User: The target is a KTSC domain-containing protein.

Target sequence: MKLINAEENLTAEVTLNGQLLTVRTLLADGGELTGWNYDYAAEGFDPEYAAEAYAYEITRYERAGYAKV

Starting minibinder: GITLRELIREQVLKFLKNNGMEELAEEIISEIEEDVEEFLGMDLDDIEVPDGPPYPGEEYNYYNDAEINSIMARVIKKYQ

Computed backbone of the complex, before any changes:
């Protein structure tokens, strides 16, 4: 999922690959400002938690002024 | 675990080194820390960053990286 904050000129990339959640925030020139990931399978969570965490991260970015692309 | 101050310093310093701006690190980091403390209303040394993944449905306002990323970007742009 790609989200854009047009006011701040920032891009967020929130992806779920299996149970690996990855969140990146990028500047307009494509430079990564921050990035992190969590492997919910390695932590012993049910797959349902990874899916809910993915949806929650998207909601957090939307509350902060990002819009889905 | 680390504090939110330590996390911000690590993230910003990594970015500045990768972009050839390390000479400005203390000025930029200090301004970001001040702006984040004002935004949160809390001392960054008093905020612990959770170890491990966020639990679904829980709000972690003290490490809402979307808002903190906006503050970081605004400050960094002043020096670019």
């Amino acid at each position: 999922m790609k989200l854009i904050n047009a006011e701040e000129n920032l891009t967020a990339e929130v992806t779920l690959n299996g149970q690996l959640l990855t969140v990146r925030t990028l500047l307009a020139d494509g430079g990564e400002l921050t990035g992190w990931n969590y492997d919910y399978a390695a932590e012993g969570f049910d797959p349902e938690y990874a899916a809910e965490a993915y949806a929650y991260e998207i909601t957090r970015y939307e509350r902060a002024g990002y819009a889905k692309v | 675990g680390i504090t939110l101050r330590e996390l911000i310093r690590e993230q910003v310093l990594k970015f500045l080194k990768n972009n050839g701006m390390e000479e400005l690190a203390e000025e930029i980091i200090s301004e970001i820390e001040e702006d984040v403390e004002e935004f949160l209303g809390m001392d960054l040394d008093d905020i612990e960053v959770p170890d491990g993944p966020p639990y679904p449905g829980e709000e972690y306002n003290y490490y809402n990286d979307a808002e903190i990323n906006s503050i970081m970007a605004r400050v960094i742009k002043k020096y670019q």

Reply: However plausible, the structures and binding effects described here are predictions, not measurements.

User: Round 1 changes the binder's E to R at position 59. What happens?

Reply: E59 sits in a loop and only grazes target Y56. The variant ranks about level with the start, which remains the reference, the best design so far. Arginine also just grazes Y56, so charge here probably matters little, though a few contacts elsewhere disappear.

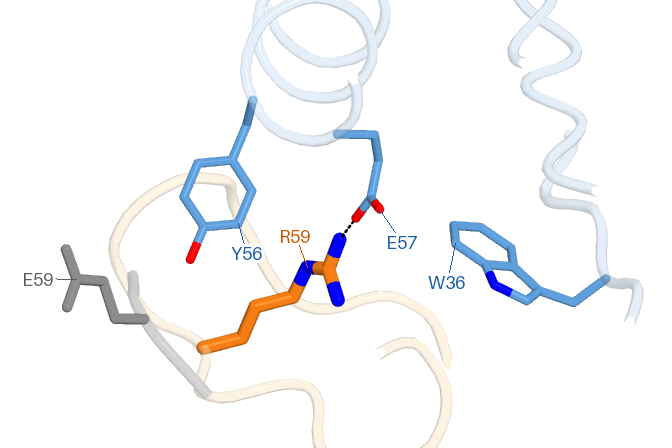
E to R at position 59 near target W36, Y56 and E57, with the old binder overlaid on the new pose, the old side chain gray, the new orange and target residues blue. Here and below, any dashes link polar atoms that lie close in one sampled model; the text follows the consensus of the predictions, so the two can differ.

User: What about E to I at position 59 in round 2?

Reply: Replacing the same glutamate beside target Y56 again has a neutral predicted effect. Isoleucine finds no stable partner, suggesting that this position lies outside the working interface.

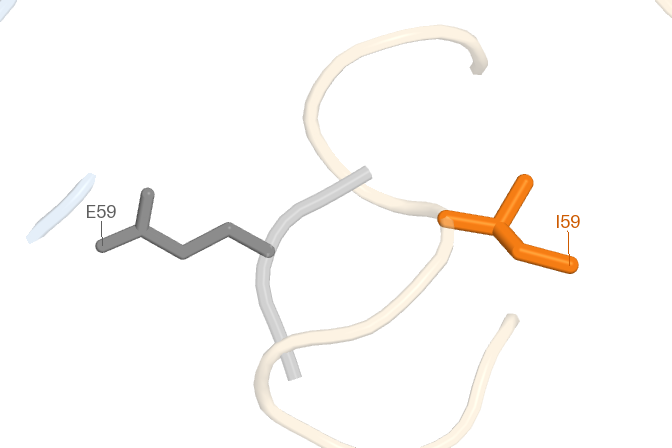
E to I at position 59, overlaid on the new pose, with no target residue close enough to draw.

User: Round 3 combines F to R at position 15, E to D at position 58 and D to N at position 65.

Reply: F15, in helix 1, rests against target L27 and L33. In the loop, E58's backbone hydrogen-bonds to target Y56, while D65 bonds to target W36 and forms a salt bridge with R60. This combination ranks lower. Its placement is too uncertain to read contacts from, but losing either a hydrophobic contact or a charge pair could be responsible.

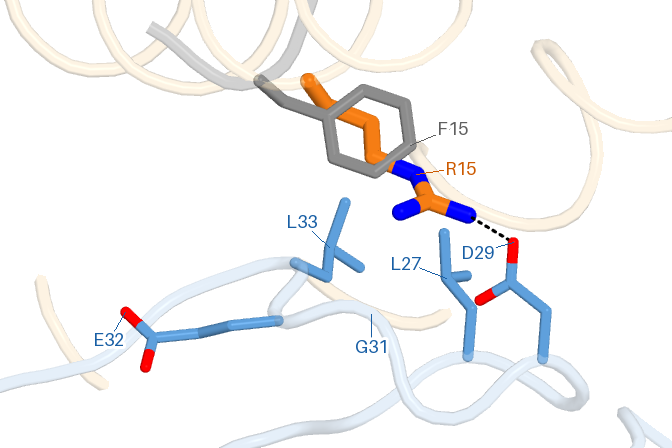
F to R at position 15, with target L27, D29, G31, E32 and L33.

User: Round 4 makes F to L at position 15, G to S at position 57 and E to A at position 67.

Reply: F15 covers target L27 and L33, loop residue G57 brushes target Y56, and E67 in helix 3 lies against target A64. The predicted effect is negative. Leucine keeps both partners and serine's backbone bonds to Y56, but alanine hardly reaches A64, and binder Q11 leaves target T34. Thinner packing may be the cost, though no edit is isolated.

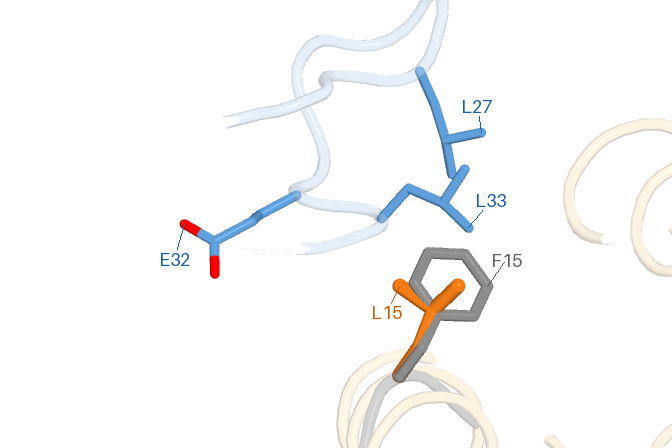
F to L at position 15, beside target L27, E32 and L33.

User: How does P to K at position 54 fare in round 5?

Reply: This loop proline hydrogen-bonds through its backbone to target Y40. The ranking is essentially unchanged, so the start stays the reference. Lysine lies against target Y38 and F45, while binder P53 takes over the bond to Y40, perhaps making an even trade.

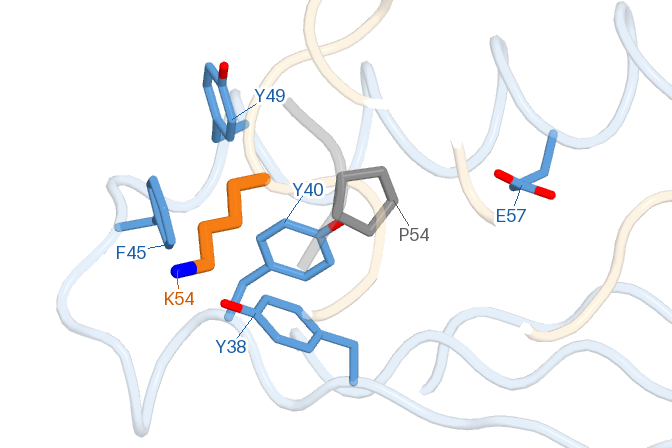
P to K at position 54, among target Y38, Y40, F45, Y49 and E57.

User: Round 6 brings G to I at position 52, P to T at position 54 and Y to V at position 55.

Reply: In this loop, G52 skims target Y38, P54 bonds to target Y40, and Y55 leans on target F45. The variant is predicted to bind better and becomes the reference. I52 now packs against Y38, while T54 and V55 make little contact. Further along, binder Y63 meets target W36 and binder N64 engages target V23, although some earlier bonds vanish. The loop may settle more favorably, but no single edit can take the credit.

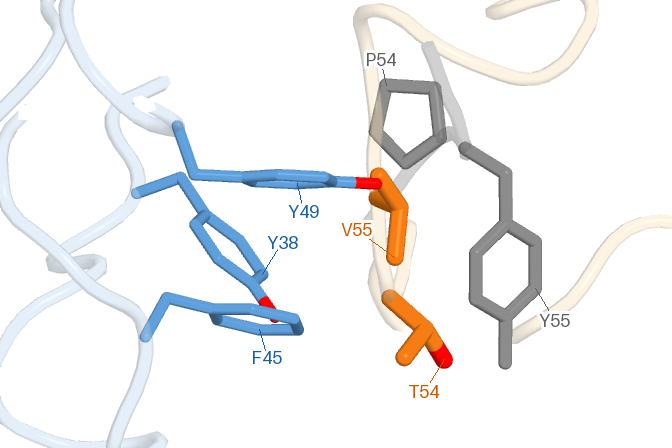
P to T at position 54 and Y to V at position 55, overlaid on the new pose near target Y38, F45 and Y49.

User: Round 7 is V to Y at position 55. What follows?

Reply: V55 makes only glancing contact with target Y40 and Y49. Restoring tyrosine has a positive predicted effect, and it is carried forward with I52 and T54. The ring itself only brushes target Y49 and Y56, but binder T54 now meets Y56, and binder N64 moves from target V23 to R60. The benefit may therefore come through loop shape.

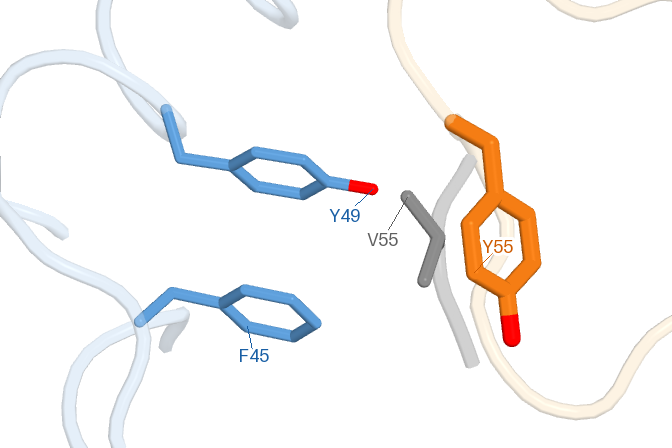
V to Y at position 55, near target F45 and Y49.

User: And D to S at position 65 in round 8?

Reply: In the reference, D65 sits just before helix 3 and lightly touches target W36 and R60. The variant ranks far lower. Serine still grazes R60, but binder N64 loses its hydrogen bond and packing there. D65's own contacts do not explain so large a drop; its negative charge may help hold the loop near the arginine.

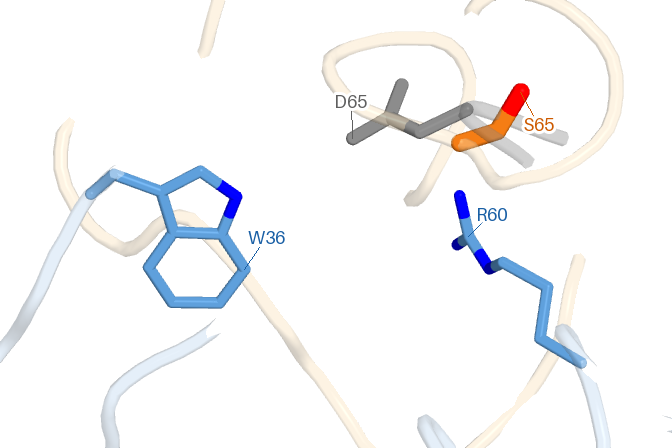
D to S at position 65, with target W36 and R60.

User: Round 9 changes A to P at position 66.

Reply: A66 begins helix 3 and rests on target Y61. With proline, the design ranks higher and becomes the reference. The ring contacts target R60, Y61 and A64, and binder Y55 engages target Y49 and E52, although binder T54 loses contacts. Proline is well tolerated at the start of a helix, where it plausibly stiffens the backbone while filling this patch.

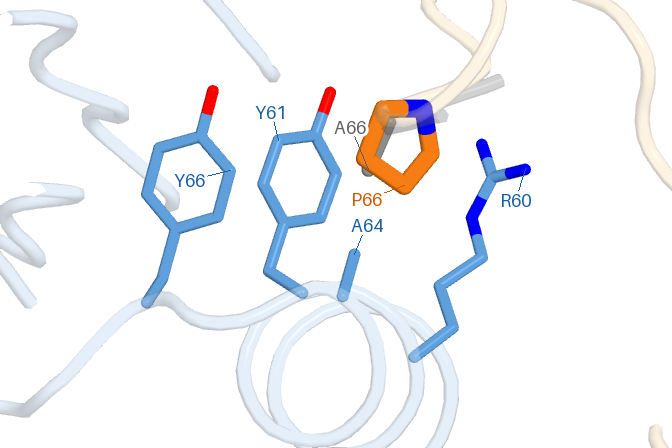
A to P at position 66, facing target R60, Y61, A64 and Y66.

User: Round 10 groups I to V at position 52, N to D at position 69 and M to I at position 72.

Reply: I52 touches target Y38. In helix 3, N69 hydrogen-bonds to target T25 and T34, and both it and M72 contact target L33. Predicted binding is worse. V52 and I72 keep those partners, and D69 keeps the bonds but leaves L33. Binder Y55 also loses target Y49 and E52. Partly burying a charge at position 69 could be costly, though the other edits may contribute.

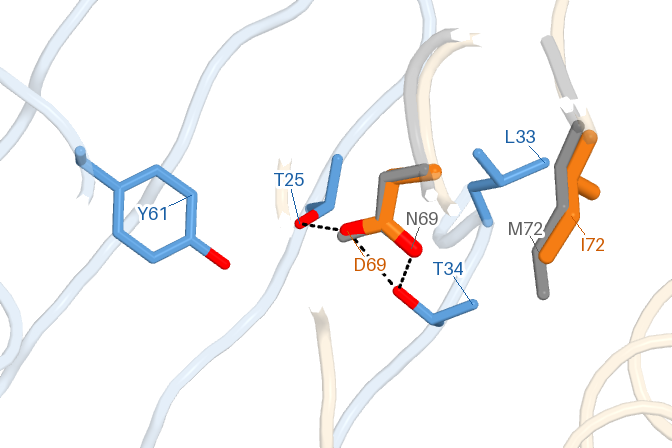
N to D at position 69 and M to I at position 72, with target T25, L33, T34 and Y61.

User: What does P to Y at position 66 do in round 11?

Reply: P66 nestles against target R60, Y61 and A64. The predicted effect is strongly negative. Tyrosine keeps R60 and A64 but loses Y61, and the bonds from binder N61 to target R60 and binder Y55 to target E52 disappear. Since both alanine and proline do better, the site probably needs something compact.

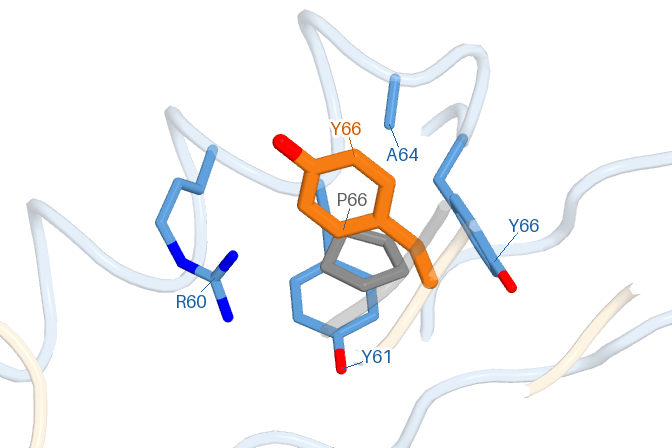
P to Y at binder position 66, beside target R60, Y61, A64 and Y66.

User: Round 12 is N to I at position 61.

Reply: This loop asparagine hydrogen-bonds to target E57 through its side chain and to target R60 through its backbone. Predicted binding is about the same, and the reference stands. Isoleucine keeps the backbone bond and lies against target Y56 and R60, so the E57 bond seems dispensable.

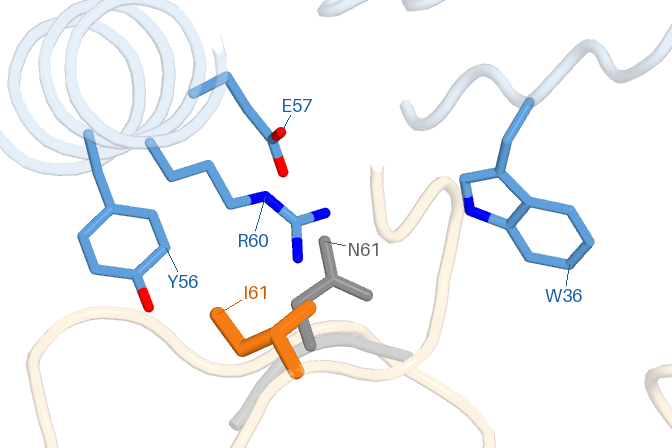
N to I at position 61, near target W36, Y56, E57 and R60.

User: Round 13 joins I to K at position 52, N to G at position 61 and K to R at position 77.

Reply: I52 contacts target Y38, N61 bonds to target E57 and R60, and K77 in helix 3 bonds to the backbone of target E8. The predicted effect is neutral, and nothing is carried forward. K52 forms a salt bridge with target E43, G61 retains the backbone bond, and R77 reaches the backbones of target E8 and N9. These gains may offset the lost contacts.

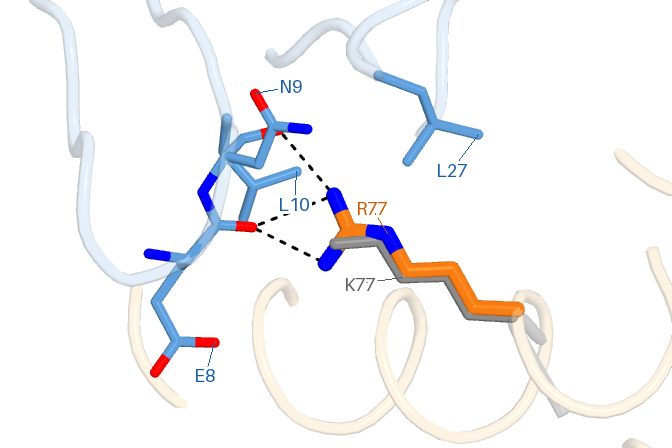
K to R at position 77, with target E8, N9, L10 and L27.

User: How about N to Q at position 61 in round 14?

Reply: N61's partners are again target E57 and R60. The variant ranks alongside the reference without replacing it. Glutamine trades the E57 bond for contact with target Y56 and preserves the backbone bond to R60, which may matter more.

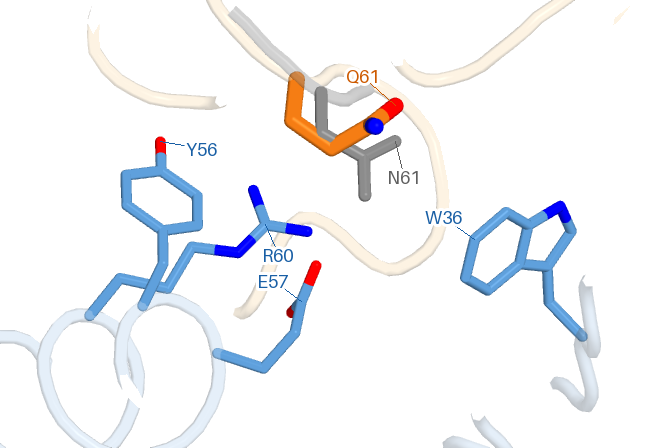
N to Q at position 61, beside target W36, Y56, E57 and R60.

User: Round 15 uses I to G at position 52, N to I at position 61 and N to D at position 69.

Reply: I52 meets target Y38, N61 bonds to target E57 and R60, and N69 sits against target T25, L33 and T34. This design is predicted to bind worse. G52 and I61 make little or no contact, while D69 keeps its hydrogen bonds but packs only against T25. Aspartate is the edit shared with round 10, which strengthens the suspicion against it without isolating it.

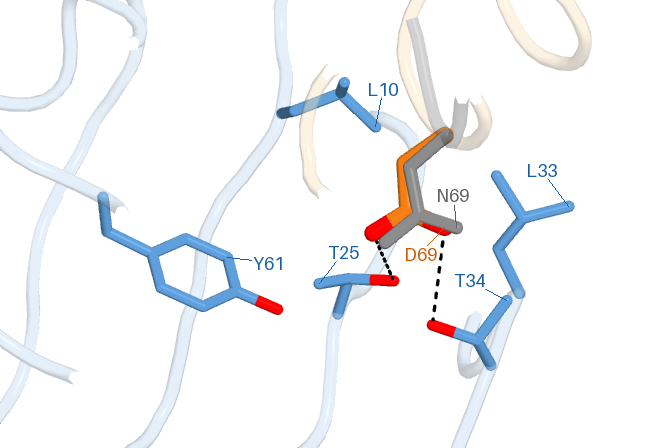
N to D at position 69, among target L10, T25, L33, T34 and Y61.

User: Round 16 takes I to G at position 52 alone.

Reply: I52 lies against target Y38. Removing its side chain leaves the ranking about unchanged, and the reference keeps isoleucine. Glycine scarcely reaches Y38, so that packing appears optional here, and this edit alone is unlikely to explain round 15.

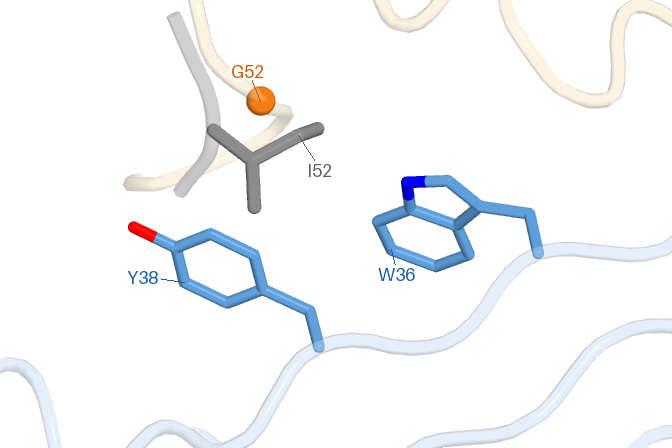
I to G at position 52, near target W36 and Y38.

User: Round 17 makes N to Y at position 64, P to V at position 66 and S to K at position 70.

Reply: Loop residue N64 hydrogen-bonds to target V23, T34, R60 and Y61. P66 contacts target R60, Y61 and A64, and S70 in helix 3 touches target E8. The combination ranks lower. The binder shifts: its Y64 only skims R60, V66 loses R60, and K70 adds a bond to the backbone of target A64. Losing asparagine's network is a plausible cause, but the edits cannot be separated.

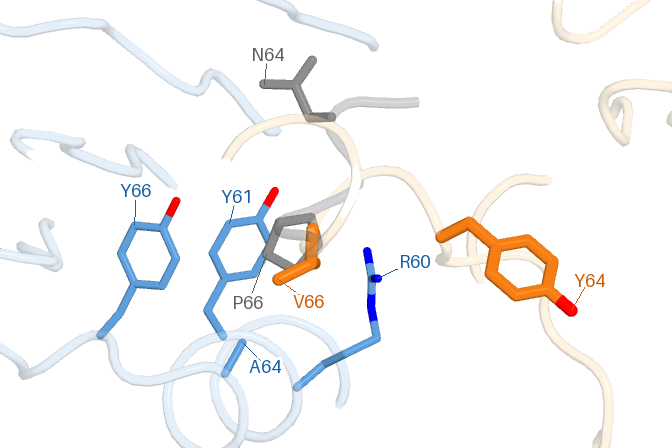
N to Y at position 64 and P to V at position 66, overlaid on the new pose near target R60, Y61, A64 and Y66.

User: What comes of N to A at position 61 in round 18?

Reply: N61 bonds to target E57 and R60. Alanine is predicted to bind about as well, leaving the reference in place. It touches target Y56 and keeps the backbone bond to R60, which probably explains why such different side chains are tolerated.

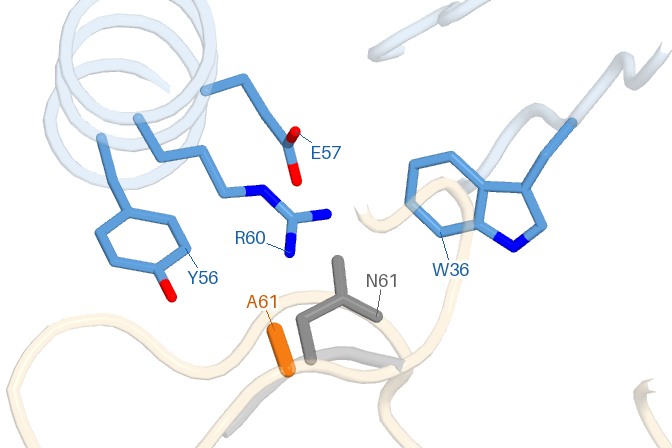
N to A at position 61, with target W36, Y56, E57 and R60.

User: Which design is best overall, and what does this target want?

Reply: The round 9 design, which ranks far higher than the start. It carries G to I at position 52, P to T at position 54 and A to P at position 66.

Its sequence is: GITLRELIREQVLKFLKNNGMEELAEEIISEIEEDVEEFLGMDLDDIEVPDIPTYPGEEYNYYNDPEINSIMARVIKKYQ

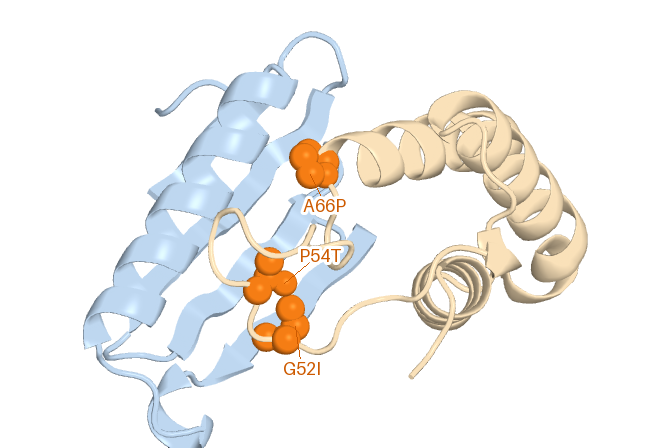
The final complex, with the target pale blue, the binder pale orange and side chains that differ from the start as orange spheres.

The predictions favor a compact residue at binder position 66, with proline the best tried, against target R60, Y61 and A64. They prefer aspartate to serine at 65 and tyrosine to valine at 55, possibly for loop shape. Grouped edits suggest, less firmly, keeping neutral, hydrogen-bonding asparagines at 64 and 69 against the target's strands, and phenylalanine at 15 over target L27 and L33.

The modelled interface also places binder M72 and A73 on target L33 and L10, and binder R74 and K77 by target E8, though none is tested alone. Binder positions 52, 59 and 61 tolerate varied side chains. The predictions argue most strongly against tyrosine at 66 and serine at 65, and more tentatively against a negative charge at 69.